Redesigning an antibody Fv against a peptidase A2 domain protein

The target is a peptidase A2 domain-containing protein from the Microgenomates group: MIYLSGNHPFLRLKINLPKDRWKTIECLIDTGFSGGVSLPQKFRKYFFEDKFVETRFALADGSEIITDATYTKVEYNRKLKDVTIVFIGNSGCLVGVEFLNHMKFCFDFEERKVSLE

The starting binder is an antibody Fv: VH: DVQLQESGPSLVKPSQTLSLTCSVTGDSNRNGYWSWIRKFPGNRLEYMGYVSSLEYTEYNPSLKSRISITRDTSKNQYYLDLNSVTTEDTATYYCANLRRGYWGQGTLVTVSA VL: DIVLTQSPATLSVTPGNSVSLSCRASQSISEVLHWYQQKSHESPRLLIKYVDARASGIPSRFRGRGRGTRFRLSINSVETEDFGMYFCQQSSKQPWTFGGGTKLEIK

Predicted complex (target, then binder):
């Protein structure tokens, strides 16, 4: 499910956790985020630390950070995608360009409509 | 069975550089933040800094002018250099990967004339 | 720097009784708080990660809780092997910091 909250597009999707558990997350669609999904740091407790790989990640100000990433599946609209998960931030979830790849994302500012196909 | 082992001198004179080596065995992926932590007399722990698997570093600001953490990937080793030591640097030094839960045994370094 | 204040500094307990150790952060750390045990002549051992998740091999008598700036480690029915130092540690913001520790001692 895709929706607006204020002037921002949000996406409700399910993320696969270890032991084949699924959790619904509500993510801001952020085309400035180059990754797949960003979760709050506290969500790291659900994942295995030995599966994390270090990755280089560019920020909007042009600076670069090194952060840990892992991988899992997300479900949107009954379709599964493999995504890179990073744990940047303390409260919110993001979806980025990696997730949106091969999809049509439209935000009509005049009609105030969003769609993702 | 990842193992970390500190090595280096147990006695260093004031104004000299303290240099320690951490040897890592049993870890083929080498991921994460390879850190140095020290424990002072009186049981206070201080996080000193890390070197990452991609050779990025971040140091505790209290040490930033004196500390260097480096690595040698071919030897599975990483190193601590602490310049201009004083008696206040007397501590047990640990190498560790905190997120993965690995700690060395610790090595006591005394700074004394 | 984020200061972690642990209390009490020393806690004397008879084996079999339960205890609770406190850790207070100088600002919110978004539940990125961990607990370590250090016995005499040993390296620190990770007990609890992210407030409430026990590390592998840690007995269920160890439980963590808390949110915001206030966190606690509980040990239900203390055993003789539990005596030693306990530290909280935050990794929400660099530099990562440790609390001053609580010494758990017999009686």

Binder residues carry the prefix H: (heavy chain) or L: (light chain), and target residues have none. Numbering is sequential along each chain. All structures and outcomes here are computed predictions, untested in the laboratory.

The site has a basic side and a largely acidic side. The light chain meets a helical stretch bearing Q41, K42, R44 and K45, with L:Y50 lying against the last two and L:E31 and L:D52 pairing with the lysines. The heavy chain forms salt bridges to D50 and D68 through CDR-H3, while CDR-H2 gathers hydrogen bonds around the strand residue E54. Each mutant is built on and compared with the best design so far, called the template.

Mutant 1. In this model, H:Y33->F + L:S30->D + L:S91->D appears to leave the binder better at binding the target. In CDR-L1, L:D30 trades the serine's contact with N90 for a salt bridge to K42, plausibly suiting this basic patch. In CDR-H1, H:F33 rests against D68, which the tyrosine only grazes, while position L:91 still just brushes Q41. This mutant becomes the template.

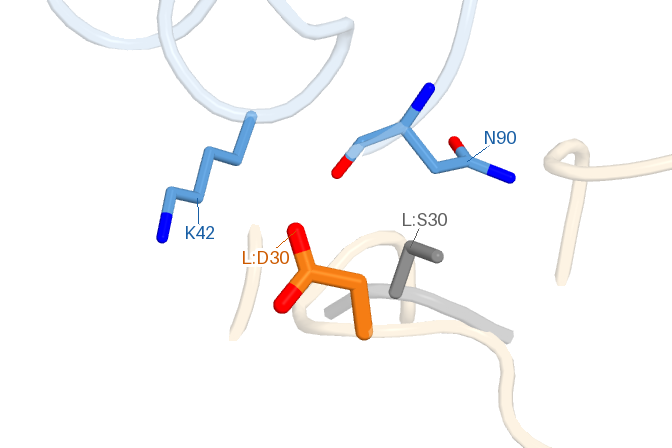
L:S30->D beside K42 and N90, with the old side chain gray, the new one orange and target residues blue. Throughout, dashed lines are the polar contacts of just the one model drawn; some don't hold up in repeat predictions, and the text doesn't count them.

Mutant 2. The predicted effect of H:R100->D + L:D91->N + L:S92->A on target engagement is a large reduction. The model cannot place this mutant reliably, so only the old contacts offer clues. An acid replaces the CDR-H3 arginine that touches E49 and pairs with D50, probably turning attraction into repulsion. Alanine also lacks the hydroxyl that L:S92 offers N90.

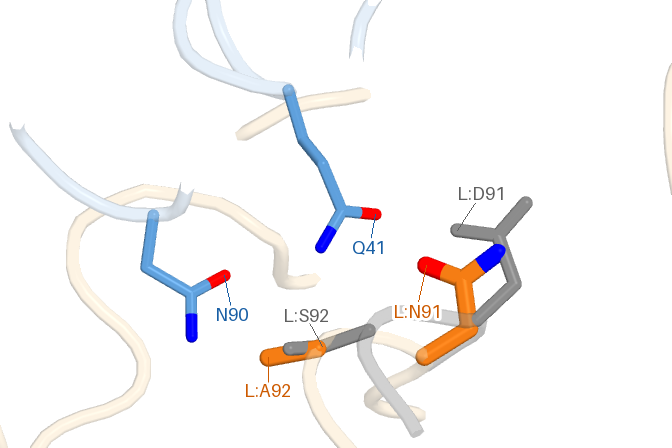
L:S92->A and L:D91->N, shown with Q41 and N90.

Mutant 3. For H:S53->H + H:R100->Y + L:D52->E, the computed call on binding is strongly unfavorable. No dependable pose emerges. All three positions hold polar contacts in the template: H:S53 hydrogen-bonds to E54, H:R100 pairs with D50, and L:D52 pairs with K45. The lost positive charge, the larger side chains or both could be responsible.

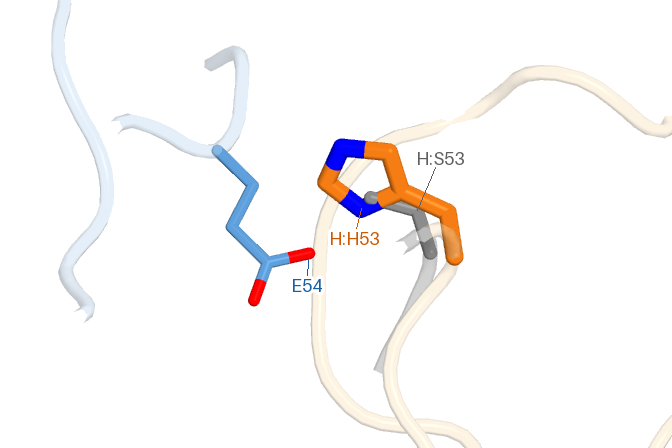
H:S53->H near E54, with the mutant laid onto the template's pose.

Mutant 4. In the H:N29->T + H:L54->K + L:Y50->W mutant, predicted recognition of the target is poorer. H:T29 loses the asparagine's hydrogen bond to the D50 backbone, and H:K54 gives up E54 while putting a positive charge near R56. In CDR-L2, tryptophan still covers R44 and K45 but lacks the tyrosine's hydrogen bond to R44. New salt bridges to E49 and R44 apparently do not compensate.

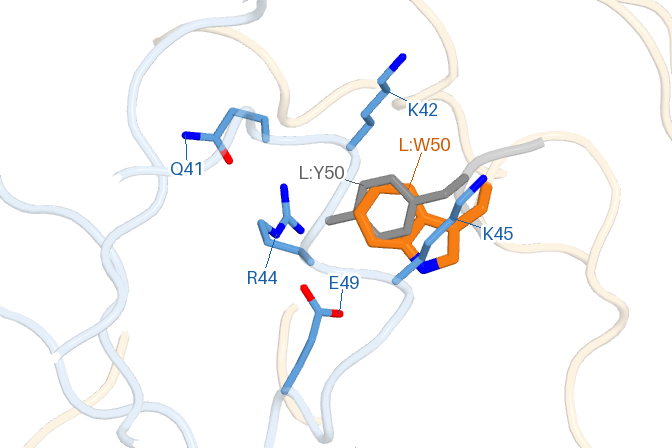
L:Y50->W among Q41, K42, R44, K45 and E49.

Mutant 5. As modelled, H:Y56->R + H:Y102->N leaves the binder worse at binding. The new CDR-H2 arginine keeps the contact with I66 but not the tyrosine's hydrogen bond to target R56, a poor partner for another cation. H:N102 loses a faint touch on D50, and H:N29 also lets go of that residue's backbone.

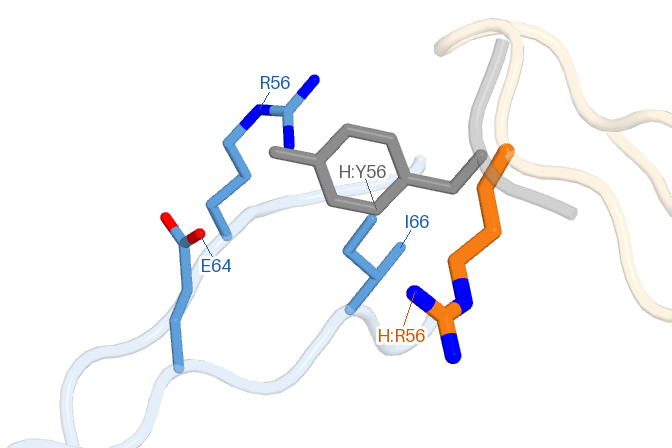
H:Y56->R with target R56, E64 and I66.

Mutant 6. With H:F33->Y + L:Y50->Q, modelled engagement falls far below the template's. The restored tyrosine hydrogen-bonds to D68. Glutamine reaches the backbones of Q41 and K45 but abandons the ring's contacts with K42 and R44, and L:E31 loses K42 as well. A broad aromatic face may suit these long basic side chains better than a slim amide does.

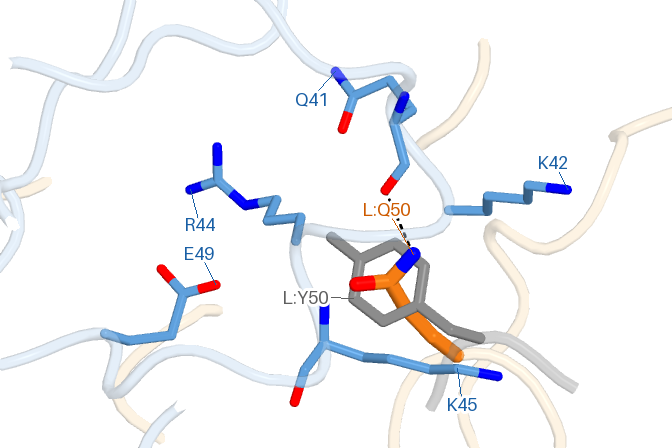
L:Y50->Q alongside Q41, K42, R44, K45 and E49.

Mutant 7. The model's call on binding for H:N29->R + H:R99->Y + L:Y50->E is heavily unfavorable. The binder adopts a different pose, in which H:R29 pairs with E49 and D68 but sits near the like-charged R44. H:Y99 leaves R44 for E54, I66, T67 and D68, and L:E50 hardly reaches the target. The new contacts seem a poor exchange for the tyrosine's hold on the helix.

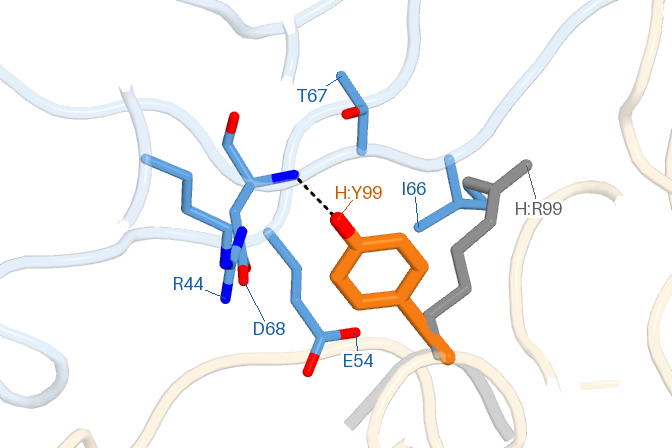
H:R99->Y with R44, E54, I66, T67 and D68, the old binder laid onto the new pose.

Mutant 8. In the H:S53->K + H:Y56->W + L:Y50->W mutant, recognition is expected to be much poorer. Its placement is too uncertain to read contacts from. Each replacement removes a hydroxyl from a residue that hydrogen-bonds to the target (E54, R56 and R44, respectively) and adds bulk that may not fit.

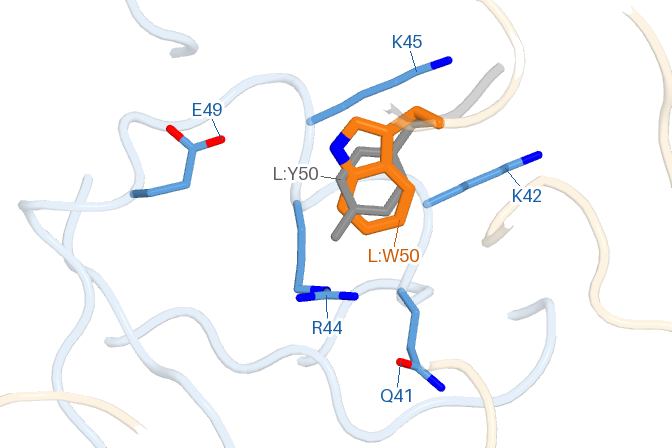
L:Y50->W, drawn with Q41, K42, R44, K45 and E49.

Mutant 9. In this model, H:L54->V + L:Y50->N appears to make a far worse binder. There is again no trustworthy pose. Both side chains shrink, so a reasonable guess is that valine cannot match the leucine's fit against E54, and asparagine cannot span K42, R44 and K45.

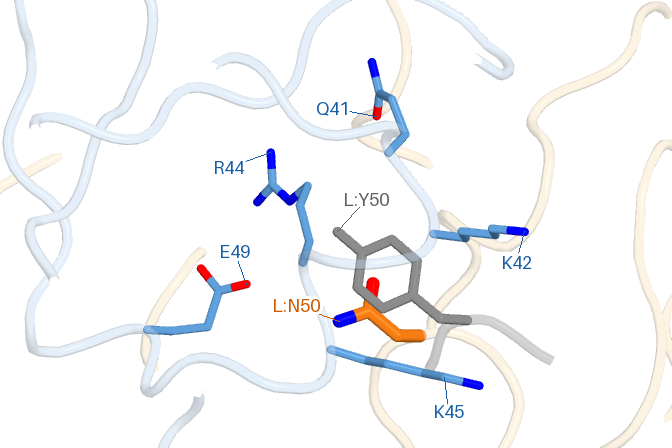
L:Y50->N in the neighborhood of Q41, K42, R44, K45 and E49.

Mutant 10. The computed effect of H:Y56->R + L:D52->E is reduced engagement. This time H:R56 finds a salt bridge with E64, but it also lies close to target R56. L:E52 keeps the aspartate's charge yet loses the salt bridge to K45, suggesting that length matters here. The L:E31 bridge to K42 disappears too.

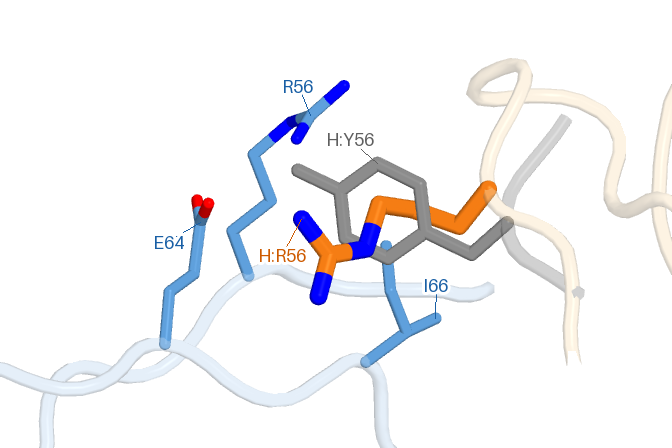
H:Y56->R beside target R56, E64 and I66.

Mutant 11. For H:R99->D + H:R100->S + L:E31->D, the predicted verdict on binding is very unfavorable. The model settles on no convincing complex. Replacing H:R99 might ease repulsion from R44, but CDR-H3 loses both arginines and gains an acid near a region bearing E49, D50 and D68. Shortening L:E31 may also strain its bridges to K42 and K45.

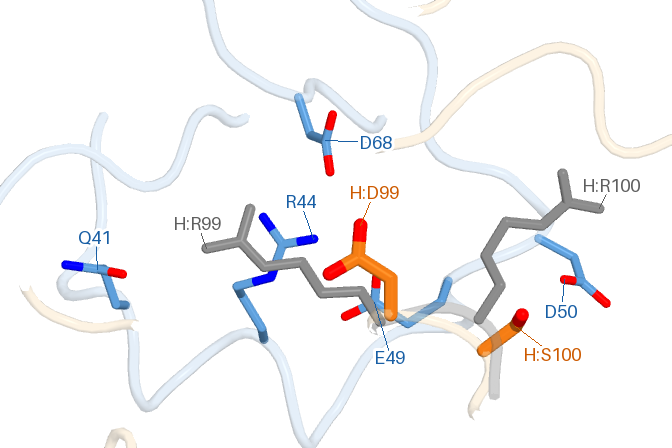
H:R99->D and H:R100->S with Q41, R44, E49, D50 and D68, the mutant laid onto the template's pose.

Mutant 12. In the H:S52->M + H:L54->G + L:S92->A mutant, modelled recognition is poorer. Methionine exchanges a hydrogen bond to E54 for packing against E54, I66 and T67. Glycine keeps neither the leucine's packing nor its backbone hydrogen bond to E54, perhaps because the loop loosens. L:A92 retains Q41 but loses N90, and hydrogen bonds to D50, F52 and R56 vanish elsewhere.

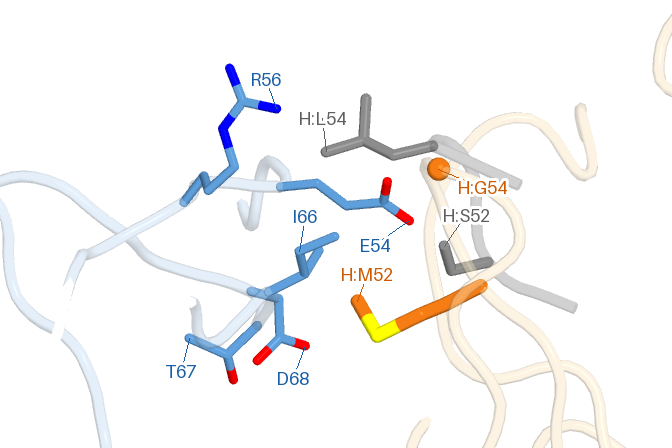
H:S52->M and H:L54->G with E54, R56, I66, T67 and D68.

Mutant 13. As modelled, H:Y56->K + L:S92->F leaves the binder better at binding. Lysine drops the hydrogen bond to target R56, but lies along I66 and bonds to its backbone, a bond arginine does not make in mutants 5 and 10. Positive charge is therefore apparently acceptable here. In CDR-L3, L:F92 packs against N90 instead of hydrogen-bonding to it, and keeps its backbone bond to Q41. This is the new template.

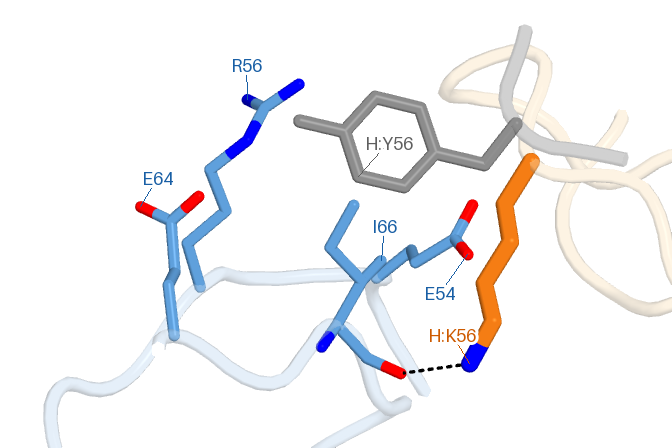
H:Y56->K among target E54, R56, E64 and I66.

Mutant 14. With H:L54->I + L:F92->D, predicted engagement is reduced. Isoleucine preserves the contacts with E54 and I66 but misses T55. The larger visible change is at L:D92, which leaves N90 and only skims Q41, though either replacement could contribute.

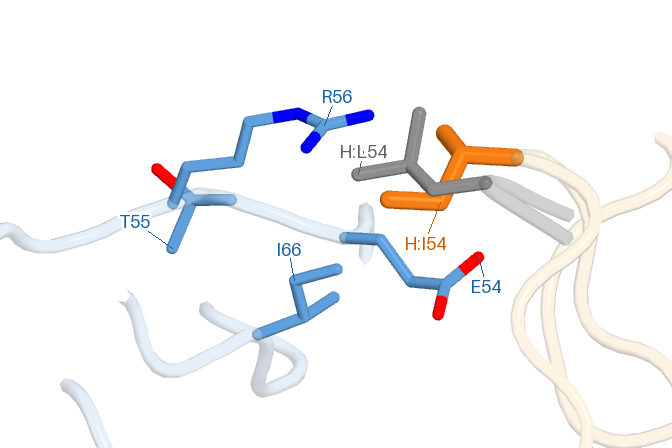
H:L54->I next to E54, T55, R56 and I66.

Mutant 15. The computed call on binding for H:S52->R + L:V32->L + L:F92->I is sharply unfavorable. H:R52 forms salt bridges with E54 and D68, and L:L32 adds contact with K42. However, H:N31 loses F52, H:F33 loses D68, and the backbone bonds from H:L54 to E54 and from position L:92 to Q41 break. Making room for the arginine may displace its neighbors.

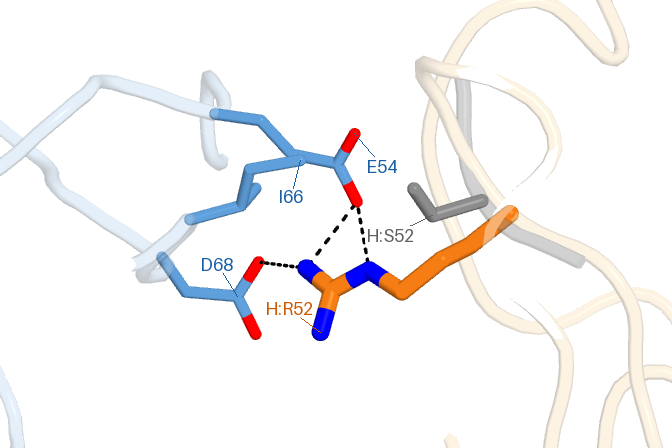
H:S52->R with E54, I66 and D68.

Mutant 16. In the H:N31->S + H:S52->M + H:E55->G mutant, predicted recognition is better. H:S31 keeps the hydrogen bond to the F52 backbone and settles against V53 and E54, while H:M52 swaps a hydrogen bond for packing against E54 and T67. Position H:55 makes no lasting contact before or after, so any effect is probably indirect. H:N29 and H:G32 gain hydrogen bonds to F52 and E54, respectively, although the H:S53 side chain releases E54 and L:F92 releases Q41. Since methionine also appears in mutant 12, its value may depend on its neighbors. All three replacements are kept.

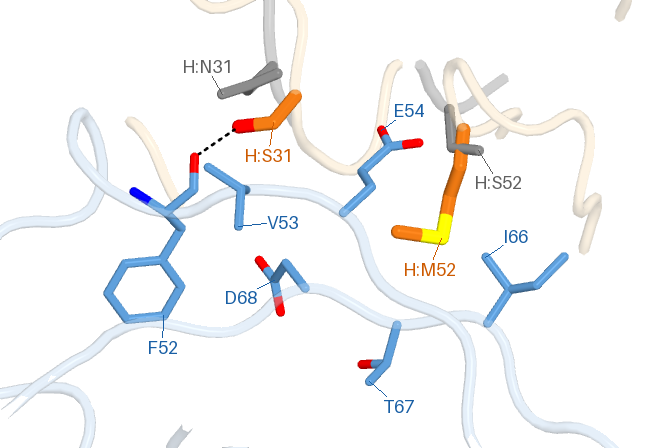
H:N31->S and H:S52->M with F52, V53, E54, I66, T67 and D68.

The best design overall is mutant 16, which inherits the replacements of mutants 1 and 13 and is predicted to bind far better than the start: VH: DVQLQESGPSLVKPSQTLSLTCSVTGDSNRSGFWSWIRKFPGNRLEYMGYVMSLGKTEYNPSLKSRISITRDTSKNQYYLDLNSVTTEDTATYYCANLRRGYWGQGTLVTVSA VL: DIVLTQSPATLSVTPGNSVSLSCRASQSIDEVLHWYQQKSHESPRLLIKYVDARASGIPSRFRGRGRGTRFRLSINSVETEDFGMYFCQQDFKQPWTFGGGTKLEIK

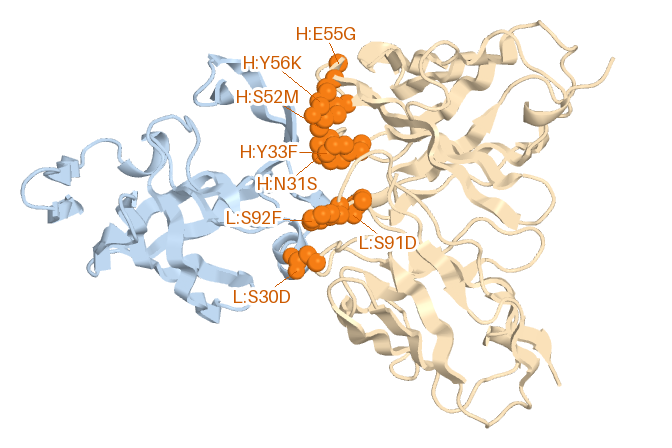
The final complex, with the target pale blue, the binder pale orange and side chains that differ from the start as orange spheres.

What does this target want from a binder? Every mutant combines replacements, so lessons about single positions are inferences. On the basic side, the predictions favor acids at L:D30, L:E31 and L:D52 facing K42 and K45, with L:Y50 spread across the helix. L:V32 and L:D91 meet Q41, and an aromatic L:F92 covers N90.

On the acidic side, they favor a positive H:R100 against E49 and D50, and backbone hydrogen bonds to E54 from H:G32, H:S53 and H:L54. Small side chains at H:S31 and H:S53 accompany nonpolar packing from H:F33, H:M52 and H:L54, while H:K56 reaches the I66 backbone.

The predictions argue against replacing L:Y50, H:R100 or H:L54, enlarging H:S53, lengthening L:D52, or putting arginine at H:52 or H:56. More generally, they favor a new salt bridge only when the surrounding packing and hydrogen bonds survive.